# Side chains at a nanobody interface with the Yersinia ruckeri alkaline proteinase inhibitor

The target, the alkaline proteinase inhibitor of Yersinia ruckeri: SSLVLPKVGDLSGQWQLQLNVSGAKICDIELKNTPITPDLIWHASGDTDCLSQLLGSAPQGWRPTPDGIMLTDETGSAVAFFERAQNGYENTLPDDAGVIVLRRVQE

The starting binder, a nanobody (VHH): EVQLVESGGGLVQPGRSLTLSCAASGSISGYVLMGWYRQAPGKQRELVAAIIAGITKYADSVKGRFTISRDNAKNSIYLQMNSLRPEDTALYYCARLRLGRDNLDYWGQGTQVTVSS

A model of the two together, with the target as the first chain:
């Protein structure tokens, strides 16, 4: 069957980020349907302290890509990329260092 | 451009300790991973120790003997190596990581650790 490409409206909503180790905090993040730059970057917001610790900086924007979700700063520069995976979206760190999971919060 | 400079290597006898230092020429606060890798002659480079989002991780071969630490105010990370063994002989590299599509950003020049009688 054909792959259905996600739209901004299909990915917007409430999400959570977590490093996949015992005791790691869960960071809340909202992927908004409100553009920063029309057709290119949309607003993201969440727990700034948690997100900064987990990602190196707190994202202010996001965009879908054919293969995942890019979290960005306000200018569209990459903060973190999450590749489509079986149970959400993931950034797999090299050398078995860990996986950061981006997962939708249920309804 | 931020440079990473390793220091603290040397020749030591088995069972002794060394502290490796990695100094960055600029801020390291924006990087999710800072870590130490090593490469022995004829072997692949391997991760030795890393700090990932405030959580430390160690290779099984060094757990209990090595300790990594990070000092953002000094833009530095350290590797305390205790109970050194000949198998720890390698060129040790400091690395940093951002979470873009390419997660490994920069390597230092390395510092040699040789453990021999």
């Amino acid at each position: 069957s054909s792959l259905v490409l996600p739209k901004v409206g299909d990915l917007s909503g409430q999400w959570q980020l977590q490093l996949n180790v015992s005791g790691a905090k869960i960071c809340d993040i909202e992927l908004k349907n409100t553009p920063i730059t029309p057709d290119l970057i949309w607003h993201a917001s969440g727990d700034t302290d948690c997100l900064s610790q987990l990602l190196g900086s707190a994202p202010q924007g996001w965009r879908p890509t054919p293969d995942g979700i890019m979290l960005t700063d306000e200018t569209g520069s990459a903060v973190a990329f999450f590749e489509r995976a079986q149970n959400g979206y993931e950034n797999t760190l090299p050398d078995d260092a860990g996986v950061i999971v981006l997962r939708r919060v249920q309804e | 451009e931020v440079q990473l400079v390793e220091s603290g290597g040397g020749l030591v006898q088995p069972g002794r300790s060394l502290t490796l230092s990695c100094a960055a020429s600029g801020s390291i606060s924006g990087y999710v991973l800072m870590g130490w890798y090593r490469q022995a002659p004829g072997k692949q480079r391997e991760l030795v120790a890393a700090i990932i989002a405030g959580i430390t991780k160690y290779a099984d071969s060094v757990k209990g003997r090595f300790t990594i630490s990070r000092d953002n105010a000094k833009n530095s990370i350290y590797l305390q190596m205790n109970s050194l063994r000949p198998e720890d002989t390698a060129l040790y590299y400091c690395a940093r990581l951002r979470l873009g599509r390419d997660n490994l950003d920069y390597w230092g020049q390395g510092t040699q650790v040789t453990v021999s009688s």

The site joined a hydrophobic surface, including target L54, L55, A80, F81 and I100, to a loop running from target L93 to A97. Binder L99, in CDR3, lay on the hydrophobic surface and hydrogen-bonded through its backbone to target F81 and N91. CDR2 reached target V21, L54 and the loop, while framework residues Y37 and L47 met target D95.

All structures and binding outcomes here come from computation, not measurement. Numbering is sequential along each chain and follows no antibody scheme. Each step changed the parent sequence, meaning the best design up to that point.

## CDR2 and CDR3 around the target's strands and loops

Step 1 made K57V+G100M, and in this variant the predicted bond with the target was weaker than in the parent sequence. Binder K57 had hydrogen-bonded to the backbone of target D96, which a valine side chain cannot do. Binder G100 had grazed target F81 and N91, where methionine may have lacked room. The variant could not be placed reliably, so both explanations are inferences.

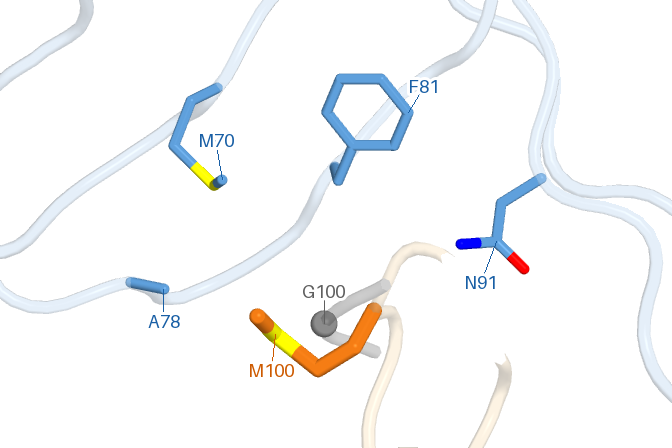
G100M near target M70, A78, F81 and N91, with the old side chain gray, the new one orange and target residues blue. Only one of the repeated predictions is pictured each time, with dashes for its possible hydrogen bonds; the description keeps to bonds found in a majority of the models.

With I52V+N103M in step 2, the binder's modelled hold probably loosened. Binder I52 had rested against target L93 and A97, and binder N103 had hydrogen-bonded to target N91 and the T92 backbone. Shortening one side chain and removing the other's amide could have cost these contacts, but no dependable structure emerged.

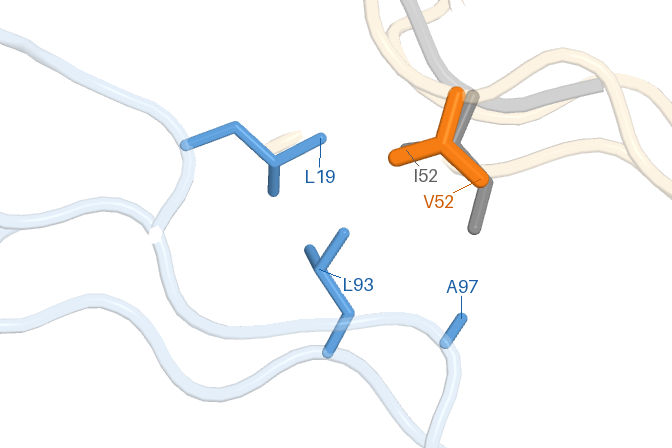
I52V beside target L19, L93 and A97.

Had N103F been adopted in step 3, the target would have been held about equally tightly, by prediction. The ring exchanged the asparagine's hydrogen bonds for packing along target T92, L93 and P94, while contacts shifted elsewhere. Those hydrogen bonds therefore seemed replaceable. The starting design remained the parent sequence.

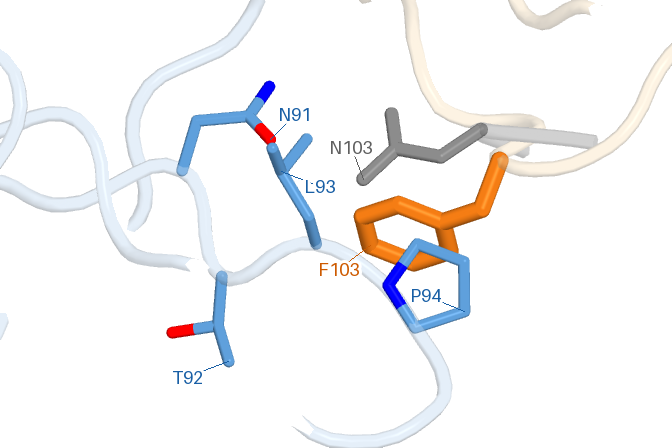
N103F beside target N91, T92, L93 and P94.

In the I52W+L99W variant of step 4, computed binding was weaker. Both original side chains had already fitted against hydrophobic target residues, I52 at the loop and L99 at L55, A80 and I100. Tryptophan may have been too bulky at either place, though the variant's position on the target was uncertain.

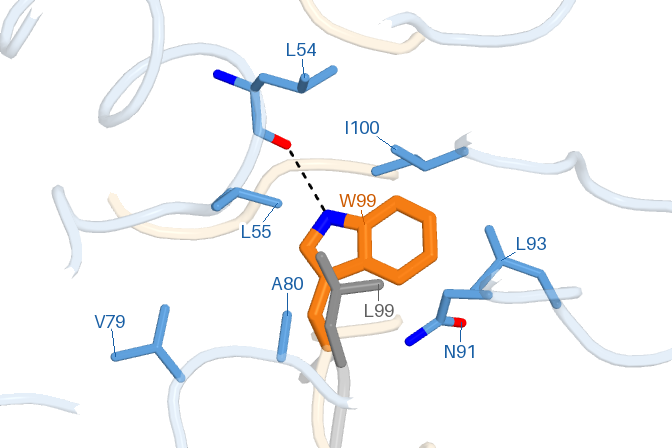
L99W among target L54, L55, A80, L93 and I100.

With I55Y+R101P in step 5, the predicted hold tightened, and both changes were carried forward. Binder I55 had touched only target V21, whereas tyrosine spread across L19, V21 and A24 and hydrogen-bonded to the K25 backbone. Proline gave up the arginine's salt bridge to target D67 and lay against M70 and A78. Binder L99 lost its backbone hydrogen bonds and its contact with target I100 in this model, though they reappeared later. Broader nonpolar packing plausibly outweighed the losses, but neither change was tested alone.

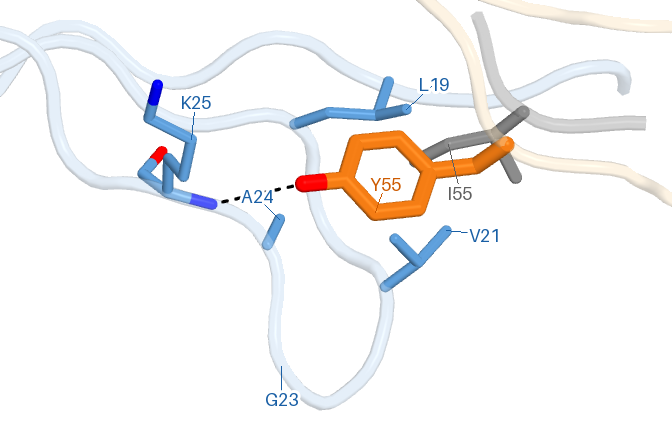
I55Y beside target L19, V21, A24 and K25.

## CDR1 and CDR3 near the target helix and F81

Step 6 introduced V32P+L97F, and the target was expected to be held more tightly. Binder V32 had only brushed the target, whereas proline settled against target L55 and G56 and may also have stiffened CDR1. Binder F97 kept the leucine's contact with target P94. Nearby, binder L33 gained packing with target L93 and P94, and binder Y37 regained a hydrogen bond to target D95. The pair entered the parent sequence.

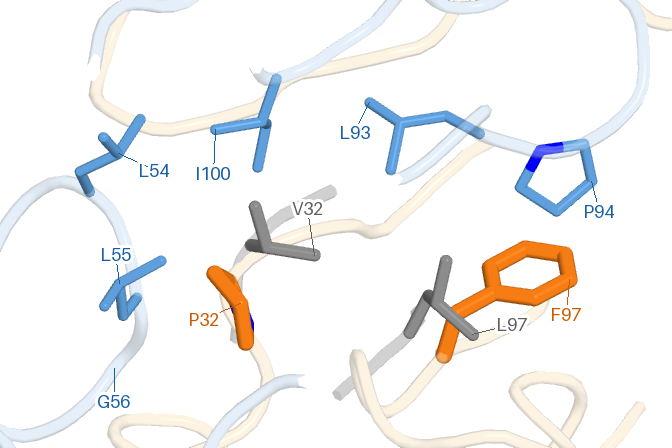
V32P+L97F with target L54, L55, G56, L93 and P94.

In step 7, the P101F variant had a weaker predicted bond with the target. Phenylalanine touched target M70 and F81 just as proline had, while binder L99 lost contact with target I100. The larger ring found no new partner and may have displaced the neighbouring part of CDR3.

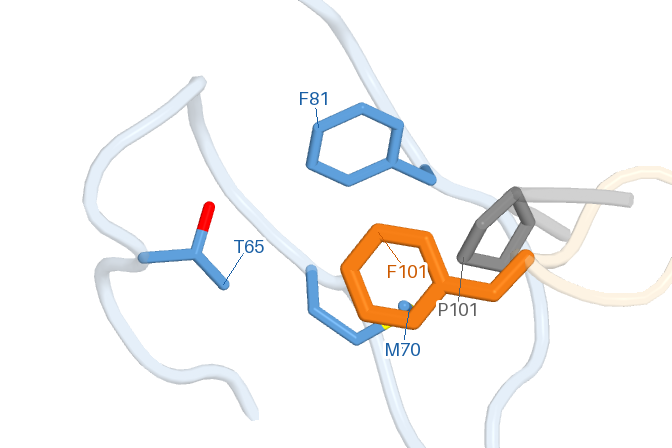
P101F near target T65, M70 and F81.

With L33F+P101R in step 8, the modelled hold was essentially unchanged, and the pair was not kept. Binder F33 reached target I100 in place of P94, and arginine restored the salt bridge to target D67 while still touching M70 and F81. Elsewhere, binder R45 gained a salt bridge to target D95, but binder Y55 lost its hydrogen bond. Such gains and losses may have cancelled.

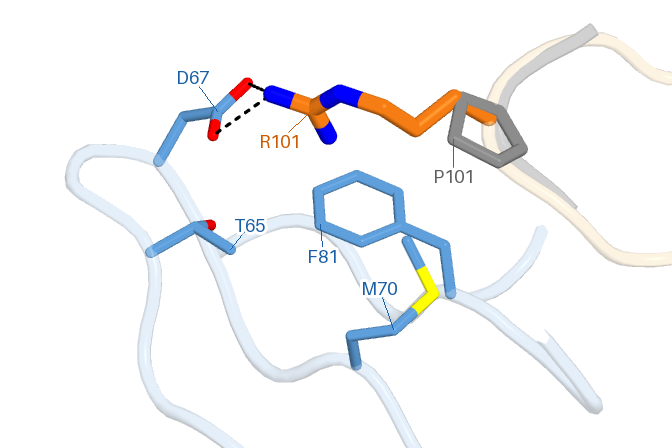
P101R near target T65, D67, M70 and F81.

Adopting P32I+G100M in step 9 would have left the target more weakly held, according to the prediction. Isoleucine kept the proline's contacts with target L55 and G56, and methionine reached target M70 and A78. However, binder L33 came away from target L93 and P94. Proline and glycine have unusual backbone preferences, so replacing them may have disturbed the loop shapes despite the added packing.

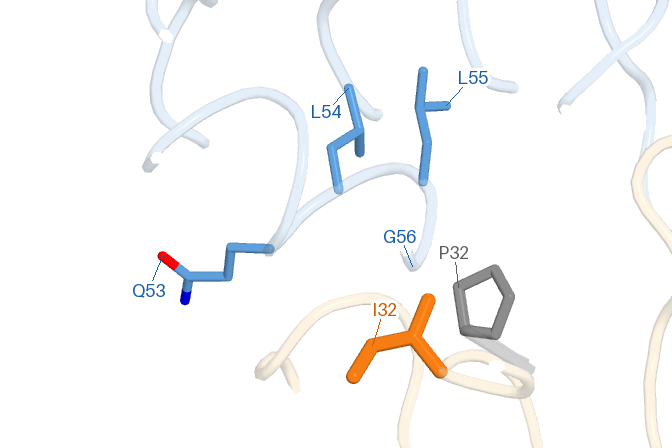
P32I beside target Q53, L54, L55 and G56.

## The hydrophobic surface and the patch around target V21

In the Y55L+L99D variant of step 10, predicted binding was far weaker, and no trustworthy arrangement of the complex was found. Leucine removed the ring that had covered target L19, V21 and A24. Aspartate put a charge where binder L99 had met target L55, A80 and I100. Burying an unpaired carboxylate is costly, which makes it a likely contributor.

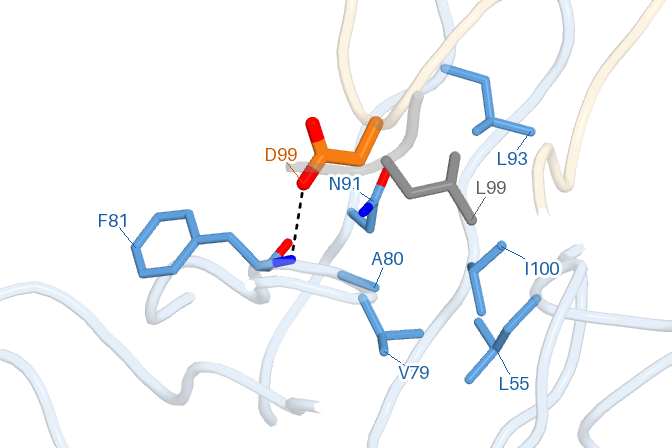
L99D among target L55, A80, F81 and I100.

With L33Y alone in step 11, the computed hold tightened, and the change was kept. Leucine had touched target L93 and P94; tyrosine lay against L93 and I100 and hydrogen-bonded to the backbone of target L54. Phenylalanine had made similar packing contacts in step 8, suggesting that the hydroxyl mattered, although P101R clouded that comparison.

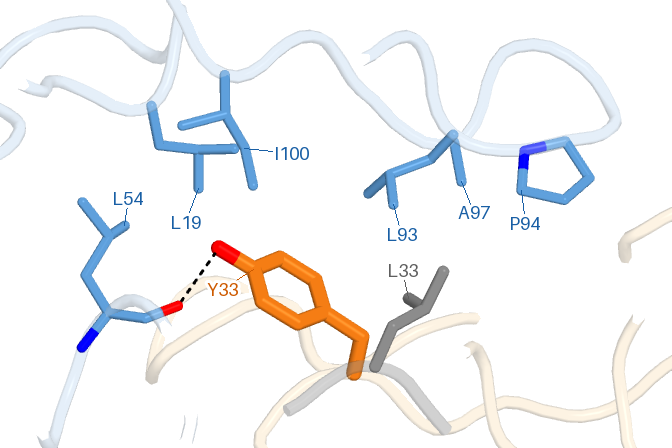
L33Y among target L54, L93, P94 and I100.

Had step 12's I52V+Y55A been adopted, the expected grip on the target would have been weaker. Valine preserved the isoleucine's contacts with target L19 and A97, but alanine made no lasting contact where tyrosine had covered L19, V21 and A24. The missing ring was the likelier cause.

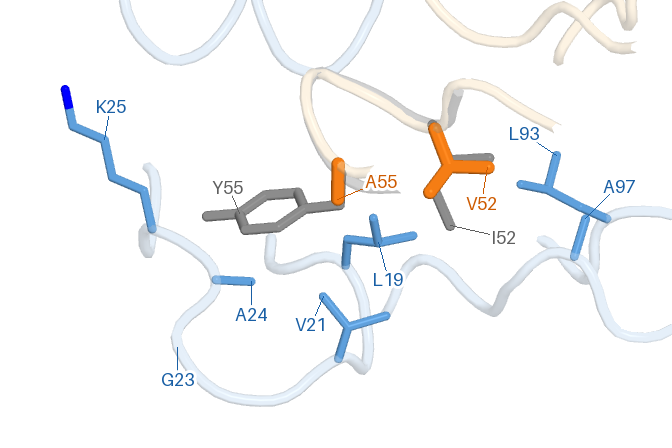
I52V+Y55A with target L19, V21, A24 and A97.

## CDR3 between target A80 and P94

In step 13, the L99S+P101R variant bound more weakly in the model. Serine kept the backbone hydrogen bonds to target F81 and N91 and added a bond to the V79 backbone, but no longer reached L55 or I100. Arginine again paired with target D67. The added polar contacts apparently could not replace the lost hydrophobic packing.

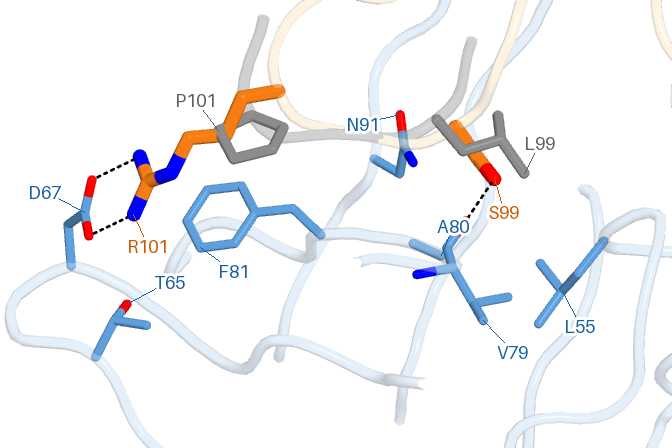
L99S+P101R with target L55, D67, V79, A80 and F81.

With R98G+D105L in step 14, the predicted hold tightened, and both changes joined the parent sequence. Neither old residue had made a consistent target contact. Leucine now rested on target P94, glycine skimmed target L93, and binder F97 extended its packing to target L93 and A97. A nonpolar side chain suits the face of a proline ring, and glycine may have let CDR3 settle closer, but their contributions were not separated.

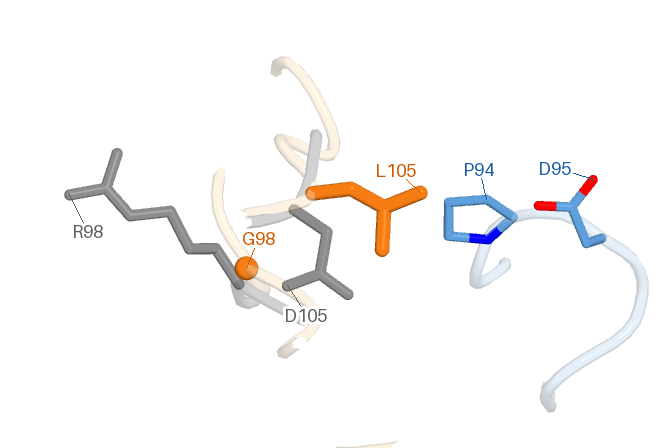
R98G+D105L near target P94 and D95.

Taking up G30Q+L99Q in step 15 would have meant a looser computed grip. Binder position 30 stayed at the margin of the site. Binder Q99 hydrogen-bonded to the backbone of target L55 but lost the leucine's packing and its backbone bonds to target F81 and N91, which probably explained the decline.

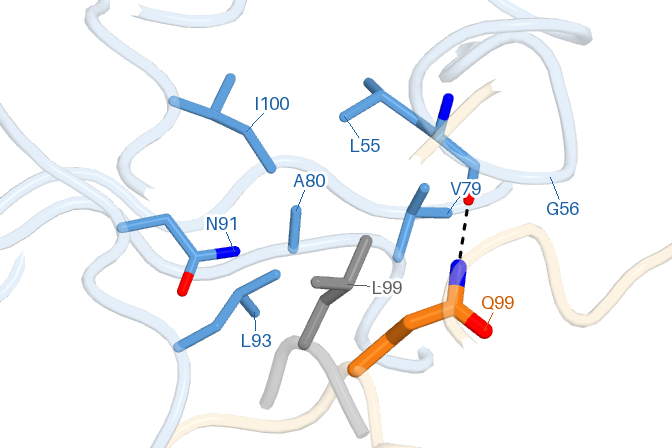
L99Q among target L55, G56, A80, N91 and I100.

In the L99H+N103Y variant of step 16, the predicted bond was weaker than in the parent sequence. Tyrosine hydrogen-bonded to target N91 and lay along N91, L93 and P94, where asparagine had by then made only glancing contact. Histidine, however, lost the leucine's packing and backbone bonds and scarcely reached the target. Gains at binder position 103 seemed unable to offset that loss.

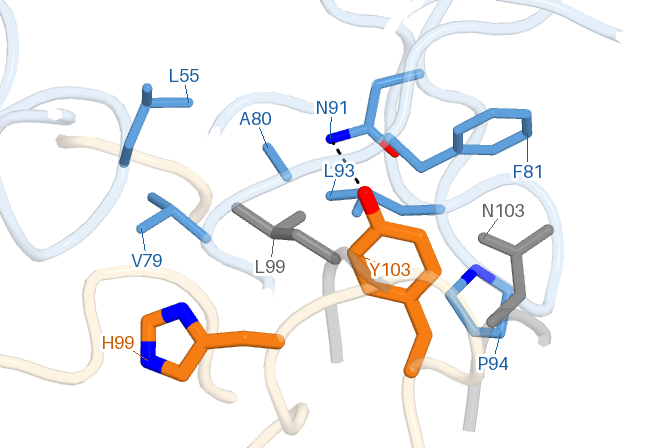
L99H+N103Y with target L55, A80, F81, N91, L93 and P94.

## The whole interface

The best design came from step 14 and carried V32P+L33Y+I55Y+L97F+R98G+R101P+D105L. It was predicted to bind far better than the starting design, and its interface was modelled with confidence.

Its sequence: EVQLVESGGGLVQPGRSLTLSCAASGSISGYPYMGWYRQAPGKQRELVAAIIAGYTKYADSVKGRFTISRDNAKNSIYLQMNSLRPEDTALYYCARFGLGPDNLLYWGQGTQVTVSS

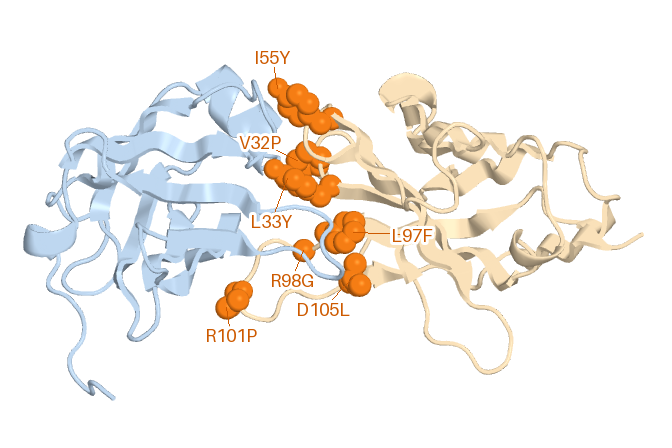
The final complex, with the target pale blue, the binder pale orange and side chains that differ from the start as orange spheres.

The predictions favored broad nonpolar packing supported by hydrogen bonds to the target's backbone. At the centre they favored leucine at binder position 99, against target L55, A80 and I100, with its backbone bonded to F81 and N91. Around it they favored tyrosine at binder 33, the only improvement isolated as a single change, and tyrosine at binder 55, covering target L19, V21 and A24. In paired changes, they also favored prolines at binder 32 and 101, glycine at 98, and hydrophobic F97 and L105 around target P94. Binder Y37 and K57 supplied hydrogen bonds to target D95 and the D96 backbone, while binder 103 tolerated an aromatic ring.

The predictions disfavored every variant with a charged, polar or oversized residue at binder 99, a smaller residue replacing Y55, or methionine replacing G100, although each of these came with a second change. Phenylalanine in place of binder P101 was disfavored on its own. New salt bridges and hydrogen bonds did not rescue predicted binding once the central leucine was gone.